# Mutating a nanobody against a Phocaeicola outer membrane protein

The starting design is a 125-residue nanobody that lays its CDR3 loop along a strand of its target, an outer membrane beta-barrel protein from Phocaeicola. Every structure and outcome described here is computed rather than measured.

Target sequence: MKTKLFFFTSLLLLSIATATAQTKEKGFFVEMNGGYGEVKTAFVSSTVENPLLFHLGYARYAVLTPSIGYQINRHWAAGFKIQFESIMEDEKRTTYTPYMRYNFLHPVKFNIFMDMQVSAIRHLGKNDVEGGINPGASYALNNHFSILLKYLFIGFNGEDRKSGAMIKSKNFIIDANWRRLQLGLQYIF

Starting nanobody: QVQLQESGGGLVQAGGSLRLSCTTSGFTFSTAFISWFRQAPGEEREFVGAIKRRGSRTYYADSVKGRFTISRDNAKNTFYLQMNSLKTEDTAVYYCAAVEPYFRGGTLLAVPLYWGQGTQVTVSS

Predicted complex (target, then binder):
């Protein structure tokens, strides 16, 4: 444990010490984030209180999330992102997300941030909502480009459907599903 | 909303064949699958198979794979369940359902929200 803590602490300190590249404290940026993978699929035999699941296998999943934003000051940014999800070849889901971003280490080459966001989720002519926090990290490659990593969602989800027992909880969630993991690039004008 | 009506049930000898029909009417803008379920007396409903509303991909329960085939006629808004090599254990009320997809955790759940009234299939030995 001490060796791993020392290594981690040393890596963090080294990262801070080498983060001499300046990032703008103010200005527009764009981002493109995405992910690939497989999701488990299952049929529910009933919508009643004791649903049985019939596992059908895995389906291909892809997500692409363009964003535009404005860095207001050293810590705060505001932006808008649109998430495009493709599931099972032809199932599409679109999510519209205004956000406020707080940067913990900006303007440092390595940054940790969180997006405080509200989302409208559009699928098959229906709208659902969620609101909460989407944490992330970035690493500046130069004065314009950064690599992004985003993961987790902490907040509330309102995808309440008439499926009774399955969709009762539309309350607080901590979503650590791999589908929340996205990698991407940021460009700062 | 979506209306579904099954037809084509009846009595058939073991080893025989039967084709069920599911006629759909009304709006089906949220439906990702049309599926078949069955329920024997005193048992819970059991998944039989499904077809995507768009495209032609099909899914089958292991108990019926190779014996049952799902198809459709878009001009008639009708979905079919072709049942071959019928066994006495296939005796049940057969239902078609309109299914909507939901994400829950890491799983895409296919939830049957709209059901037909059912059609009886009886397989005699």
């Amino acid at each position: 444990m001490k060796t791993k803590l020392f290594f981690f602490t040393s890596l963090l300190l080294l990262s801070i010490a080498t983060a001499t590249a300046q990032t703008k404290e103010k200005g527009f940026f764009v981002e493109m984030n995405g992910g690939y993978g497989e999701v488990k699929t299952a049929f529910v035999s009933s919508t009643v209180e004791n649903p049985l699941l019939f596992h059908l296998g895995y389906a291909r999943y892809a997500v692409l999330t363009p964003s535009i934003g404005y860095q207001i000051n050293r810590h705060w940014a505001a932006g808008f992102k649109i998430q495009f999800e493709s599931i099972m070849e032809d199932e599409k889901r679109t999510t519209y997300t205004p956000y406020m971003r707080y940067n913990f280490l900006h303007p440092v080459k390595f940054n940790i941030f969180m997006d405080m966001q509200v989302s409208a989720i559009r699928h098959l002519g229906k709208n659902d909502v969620e609101g909460g926090i989407n944490p992330g990290a970035s690493y500046a490659l130069n004065n314009h480009f950064s690599i992004l990593l985003k993961y987790l969602f902490i907040g509330f989800n309102g995808e309440d459907r008439k499926s009774g027992a399955m969709i009762k909880s539309k309350n607080f969630i901590i979503d650590a599903n791999w589908r929340r993991l996205q990698l991407g690039l940021q460009y700062i004008f | 909303q979506v209306q579904l009506q099954e037809s084509g049930g009846g009595l058939v000898q073991a080893g025989g064949s039967l084709r069920l029909s599911c006629t759909t009417s009304g709006f089906t803008f949220s439906t990702a699958f049309i599926s078949w379920f069955r329920q024997a007396p005193g048992e819970e409903r059991e998944f039989v198979g499904a077809i995507k509303r768009r495209g032609s991909r099909t899914y089958y329960a292991d108990s019926v794979k190779g014996r049952f085939t799902i198809s459709r006629d878009n001009a008639k808004n009708t979905f079919y369940l072709q049942m071959n090599s019928l066994k006495t254990e296939d005796t049940a009320v057969y239902y078609c359902a309109a299914v909507e997809p939901y994400f829950r955790g890491g799983t895409l759940l296919a939830v049957p929200l709209y059901w037909g009234q059912g059609t009886q299939v009886t397989v005699s030995s």

Residues are numbered sequentially along each chain, not by an antibody scheme. The binder's Leu108 and Ala110 form backbone hydrogen bonds with target Lys40, Ala42 and Val44, much as neighboring strands do in a sheet. Binder Phe33, Phe47, Ala50 and Val99 gather around target Phe43, while Lys52 in CDR2 forms salt bridges with target Asp90 and Glu91. Each trial mutates the best design so far, called the incumbent.

Trial 1 changes Thr107 to Tyr in CDR3, and the variant underperforms the starting design in silico. The threonine rests against target Lys40. With tyrosine the nanobody cannot be placed reliably, so a poor fit for the large ring is only an inference.

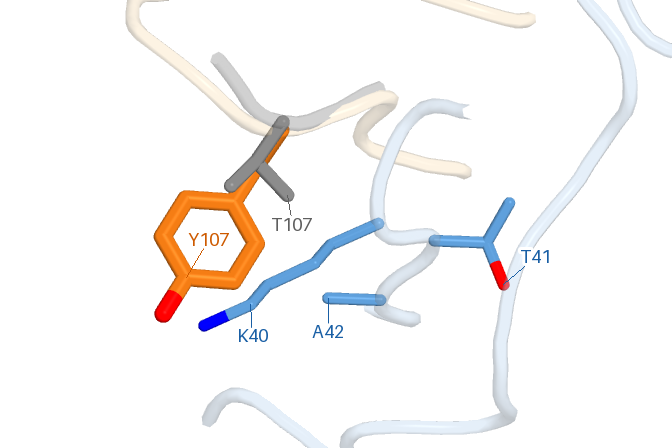
Thr107 to Tyr near target Lys40, Thr41 and Ala42, with the old side chain in gray, the new one in orange and target residues in blue. In every panel, a dashed line is a polar contact in that particular model; the text goes by what most predictions agree on, which may be fewer bonds.

Trial 2, Phe103 to Gln in CDR3, also underperforms. The phenylalanine lies against target Val39, Tyr61, Ile87, Arg93 and Arg179. The variant's pose is uncertain, but a polar amide is plausibly a poor partner for the nonpolar surfaces of these side chains.

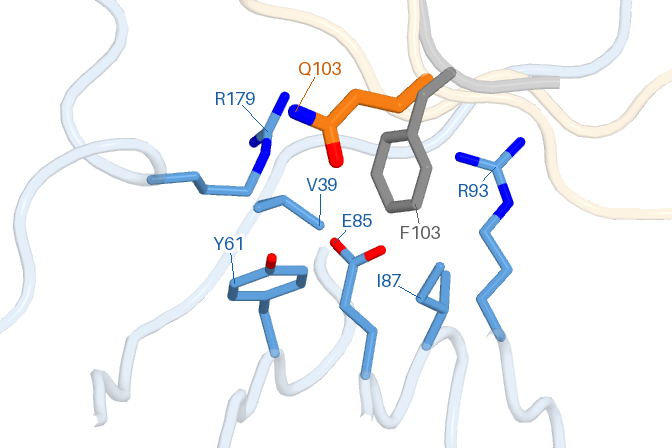
Phe103 to Gln among target Val39, Tyr61, Ile87, Arg93 and Arg179.

Trial 3 combines Lys52 to Arg with Phe103 to Leu, and the pair underperforms in silico. Arginine keeps the charge that faces target Asp90 and Glu91, and leucine keeps position 103 hydrophobic, but both alter the shape. No dependable structure emerges, and neither mutation can be blamed alone.

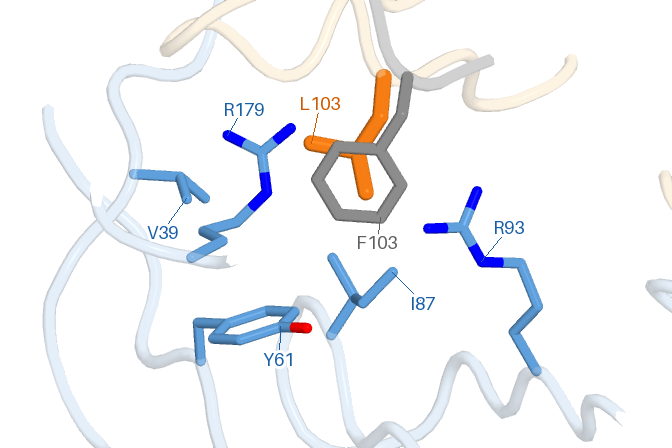
Phe103 to Leu among target Val39, Tyr61, Ile87, Arg93 and Arg179.

In trial 4, Pro112 to Leu underperforms the incumbent, still the starting design. The proline sits late in CDR3 and touches target Val44. Its ring restricts the backbone and may help hold the loop in shape, though the leucine model is too uncertain to confirm this.

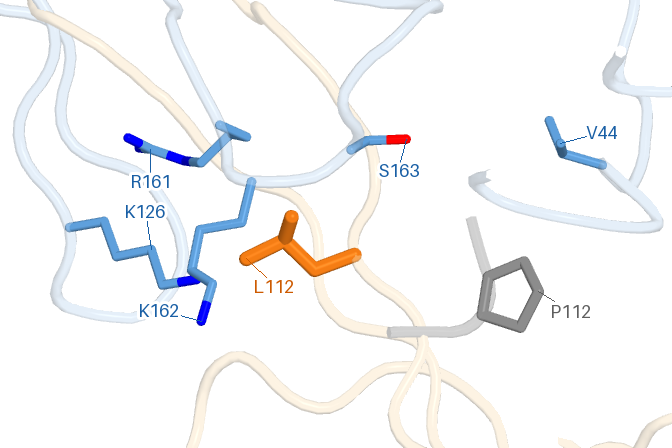
Pro112 to Leu, laid onto the earlier design's pose, near target Val44, Arg161 and Ser163.

Trial 5 mutates Ala110 to Gly, which outperforms in silico and becomes the incumbent. Removing the methyl group gives up a contact with target Phe43 but preserves the backbone bonds to Ala42 and Val44. Elsewhere, binder Pro101 gains a backbone hydrogen bond to target Lys126, and binder Ser30 loses its bond to target Leu124. The loop may settle differently, but these exchanges do not clearly explain the gain.

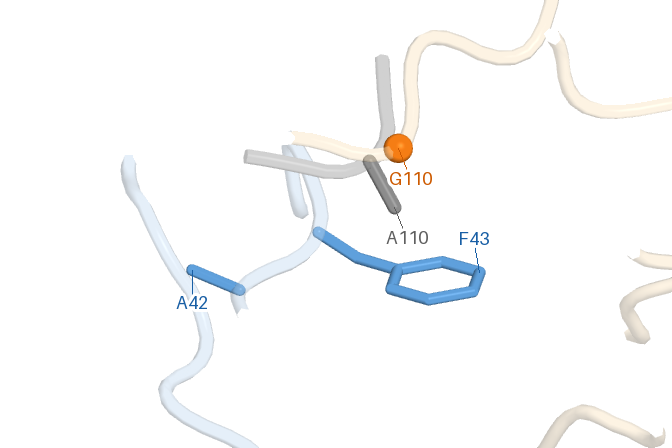
Ala110 to Gly beside target Ala42 and Phe43.

Trial 6 changes Phe103 to Met. It outperforms the incumbent and is carried forward with Gly110. Methionine lets go of target Val39 and Tyr61, stays against Ile87, Arg93 and Arg179, and bonds through its backbone to Glu159. Its neighbors gain hydrogen bonds too: Arg104 to target Lys168, Gly105 to target Arg179 and Gly106 to target Lys40, although Ser30 no longer leans on target Leu124. A flexible, nonpolar side chain may let this stretch of CDR3 lie closer to the target.

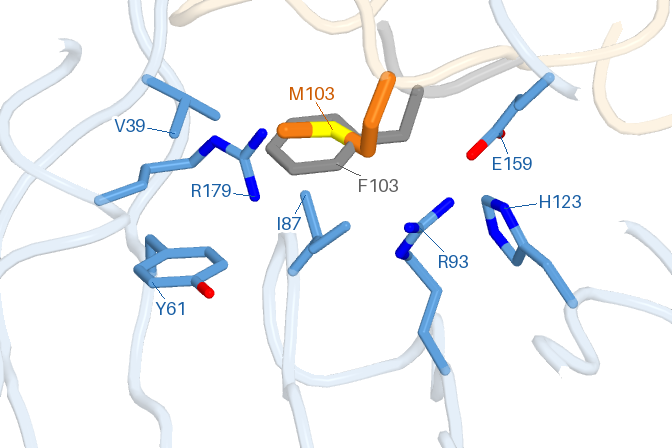
Phe103 to Met near target Ile87, Arg93, Glu159 and Arg179.

Trial 7 pairs Ser35 to Phe in CDR1 with Leu109 to Met in CDR3, and underperforms by a wide margin. In the incumbent, Ser35 touches target Phe43 and Leu109 touches target Ala42. Another ring could crowd the already surrounded Phe43, but the variant has no trustworthy pose and the two effects cannot be separated.

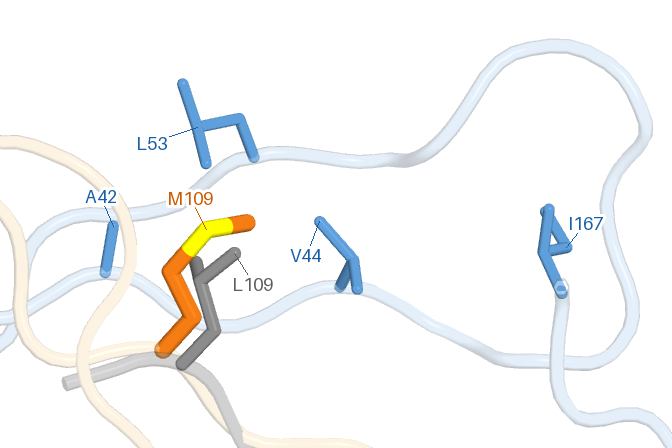
Leu109 to Met near target Ala42, Val44, Leu53 and Ile167.

With Thr107 to Gln, trial 8 underperforms in silico. Glutamine meets target Lys40 just as threonine does, so the contacts offer no explanation. Threonine's beta-branched side chain favors an extended backbone, which could be why it fares better than either glutamine or tyrosine.

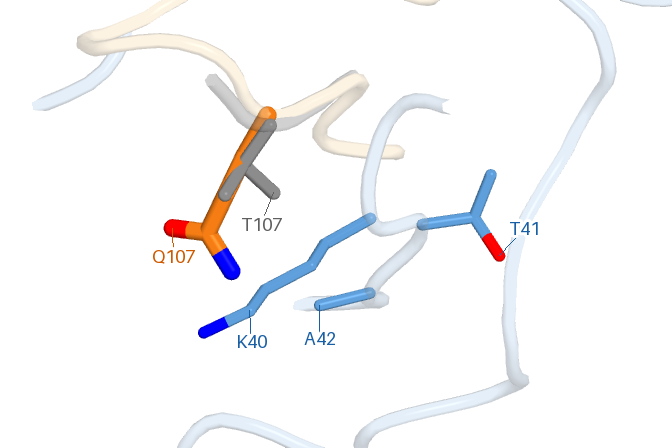
Thr107 to Gln beside target Lys40, Thr41 and Ala42.

Trial 9, Gly106 to His, underperforms heavily. The backbone bond to target Lys40 survives, the histidine reaches target Asn177, and Met103 picks up target Val39. Farther off, binder Ser30 and Lys52 lose their packing against target Lys126 and Met88, respectively. Glycine may allow a loop shape that a side chain disturbs, at a cost the added contacts do not repay.

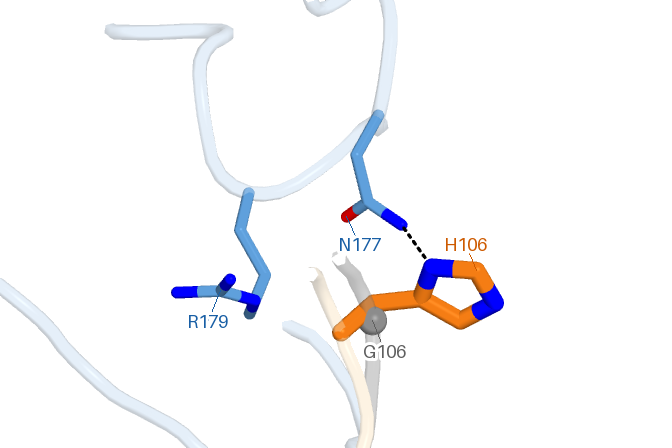
Gly106 to His near target Asn177 and Arg179.

Trial 10 changes Met103 to Arg and greatly underperforms the incumbent. The methionine lies against target Ile87, Arg93 and Arg179, so an arginine in its place would bring positive charge up to positive neighbors. Repulsion is a reasonable inference, though the prediction yields no reliable arrangement to inspect.

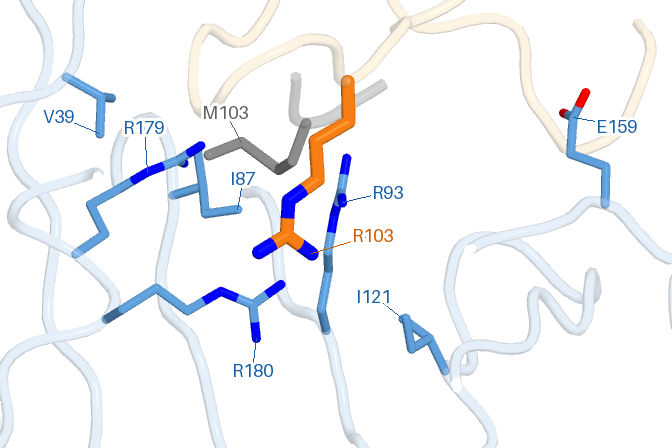
Met103 to Arg among target Ile87, Arg93, Glu159 and Arg179.

Trial 11 joins Tyr59 to Phe in CDR2 with Gly110 to Phe in CDR3. The variant outperforms in silico, and both mutations are kept alongside Met103. Phe110 retains the backbone bonds to target Ala42 and Val44 and sets its ring against Phe43, Leu56 and Met88. Binder Phe59, lacking the tyrosine hydroxyl, touches target Met88 as well as Leu56. Binder Ser35, Phe47 and Lys52 each give up some packing on this patch. The new rings plausibly cover its hydrophobic surface better, but the credit belongs to the pair.

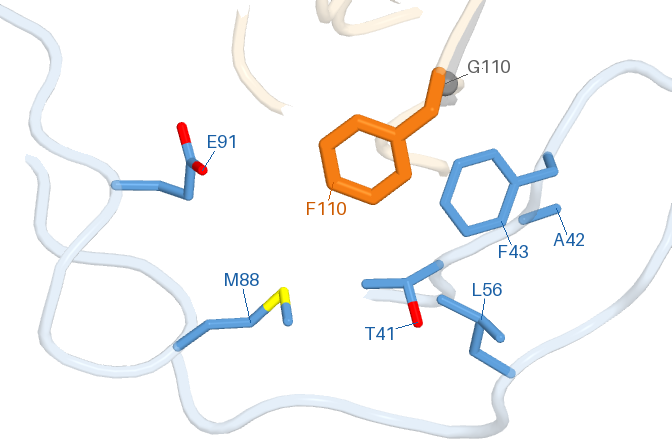
Gly110 to Phe near target Phe43, Leu56 and Met88.

In trial 12, Gly105 to Val and Gly106 to Thr together underperform the new incumbent. Val105 keeps the backbone bond to target Arg179 and adds contact with Ile173. Thr106, however, loses the backbone bond to target Lys40 and only grazes that residue and Asn177. This fits a preference for glycine at 106, though either mutation could be responsible.

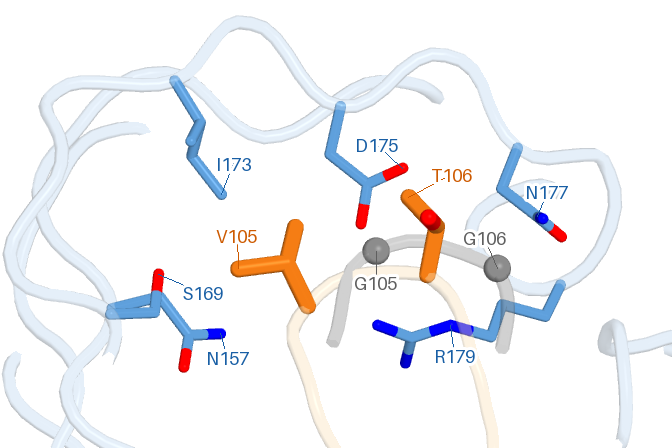
Gly105 to Val and Gly106 to Thr near target Ile173, Asn177 and Arg179.

Trial 13 combines Arg104 to Tyr with Leu108 to Pro, and underperforms sharply in silico. Arg104 bonds to the backbone of target Lys168, while Leu108 pairs with target Lys40 and Ala42. Proline has no backbone NH to donate and would be expected to disrupt that pairing. With two mutations and an unresolved pose, this remains a hypothesis.

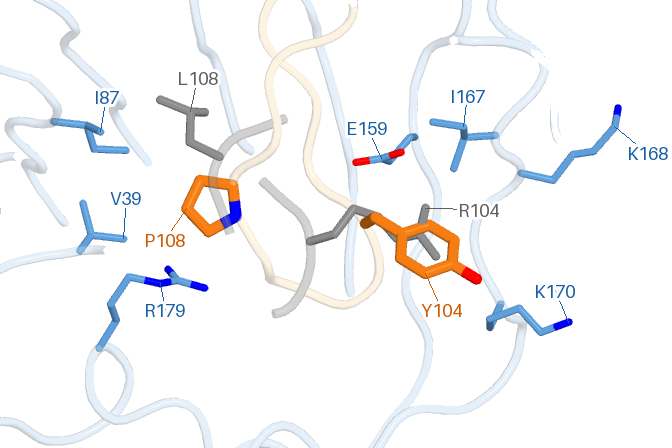
Arg104 to Tyr and Leu108 to Pro near target Val39, Ile87 and Lys168.

Trial 14 mutates Phe110 to Ile, which underperforms by a large margin. The variant cannot be positioned with confidence, but a shorter, branched side chain probably cannot span target Phe43, Leu56 and Met88 as the ring does. Since alanine also trails glycine here, simply adding nonpolar bulk does not seem to be enough.

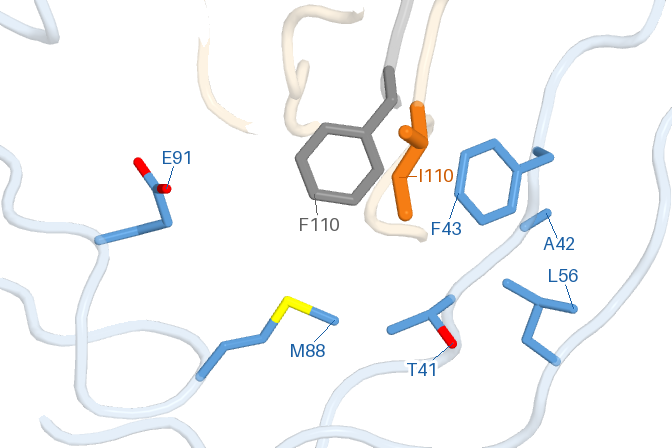
Phe110 to Ile near target Phe43, Leu56 and Met88.

In trial 15, Leu108 to Ile strongly underperforms in silico. Isoleucine keeps the backbone bonds to target Lys40 and Ala42, still touches Thr41 and Ile87, and even adds Val39. The contacts do not account for the drop, a reminder that a conservative swap can matter a great deal.

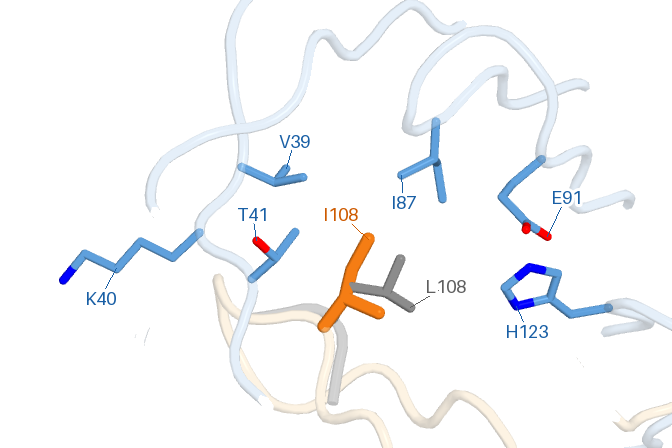
Leu108 to Ile near target Val39, Lys40, Thr41 and Ile87.

Trial 16 changes Arg104 to Gln and underperforms the incumbent. Glutamine preserves the hydrogen bond to the backbone of target Lys168 and adds contact with Ile167, while binder Glu100 gains a salt bridge to target Lys126. None of this explains the result, although the lost positive charge may play a part.

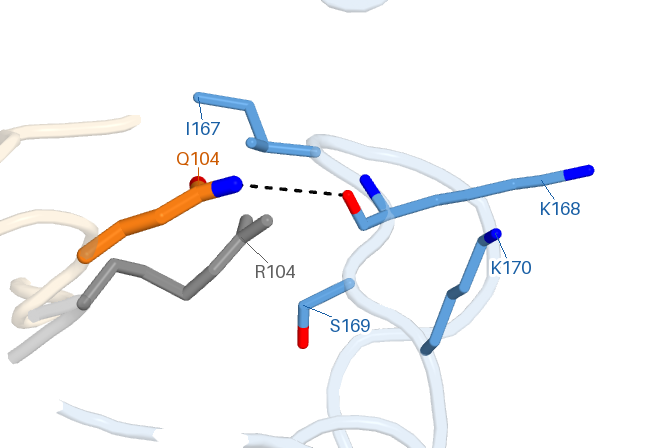
Arg104 to Gln beside target Ile167, Lys168, Ser169 and Lys170.

With Pro112 to Tyr, trial 17 underperforms severely. No credible pose shows what becomes of the contact with target Val44. Taken with the leucine variant, the result suggests that this position suits a compact, rigid residue.

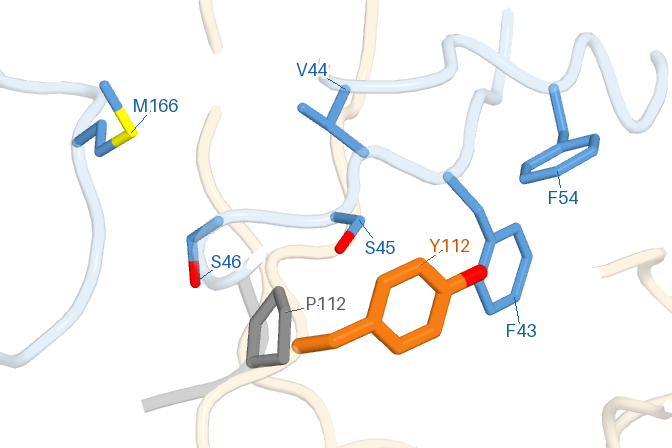
Pro112 to Tyr near target Val44, Ser45, Phe54 and Met166.

Trial 18, Tyr102 to Arg in CDR3, underperforms in silico. The tyrosine rests on target Lys126 and Glu159. Arginine forms a salt bridge with target Asp160 but also brings its charge close to Lys126. That lysine loses its hydrogen bond to binder Pro101 while gaining a salt bridge to binder Glu100, and binder Phe59 slips off target Met88. Repulsion and lost packing may outweigh the new ion pairs.

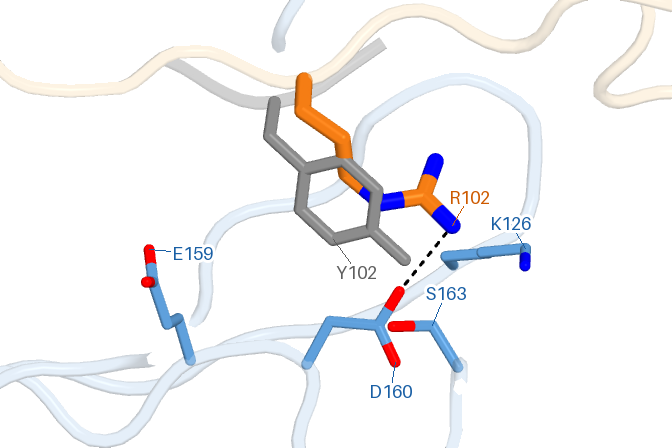
Tyr102 to Arg near target Lys126, Glu159 and Asp160.

The best design of the series is the one from trial 11, which differs from the start by Tyr59 to Phe, Phe103 to Met and Ala110 to Phe. It far outperforms the starting design in silico, and its interface is predicted with moderate confidence.

Final nanobody: QVQLQESGGGLVQAGGSLRLSCTTSGFTFSTAFISWFRQAPGEEREFVGAIKRRGSRTFYADSVKGRFTISRDNAKNTFYLQMNSLKTEDTAVYYCAAVEPYMRGGTLLFVPLYWGQGTQVTVSS

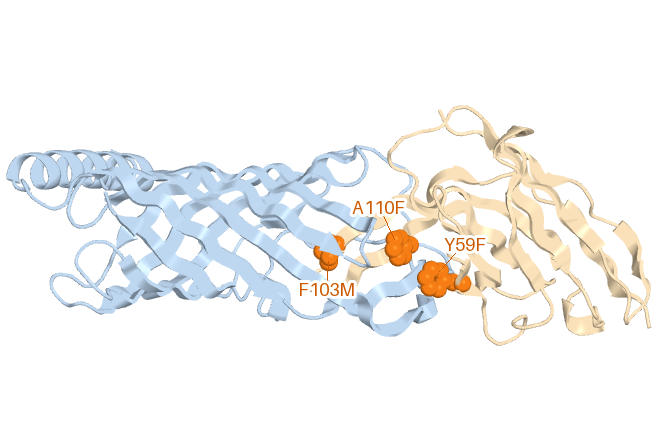
The final complex, with the target in pale blue, the binder in pale orange and the side chains that differ from the start as orange spheres.

Against this target, the predictions favor a CDR3 whose backbone pairs with the strand from Lys40 to Val44, using binder positions 106, 108 and 110. They prefer glycine at 106, threonine at 107, leucine at 108 and proline at 112. They also favor aromatic cover for the target's Phe43, Leu56 and Met88, supplied by binder Phe59 and Phe110 together with Phe33 and Phe47. Position 103 does best with flexible, uncharged methionine against target Arg93 and Arg179, flanked by the binder's Tyr102 and Arg104.

The same predictions argue against positive charge at 102 or 103, a polar amide at 103, larger side chains at 106, 107 or 112, and isoleucine at 108 or 110. Several variants gain contacts and still underperform, so what the models appear to reward is intact backbone pairing supported by side chains of suitable shape and charge.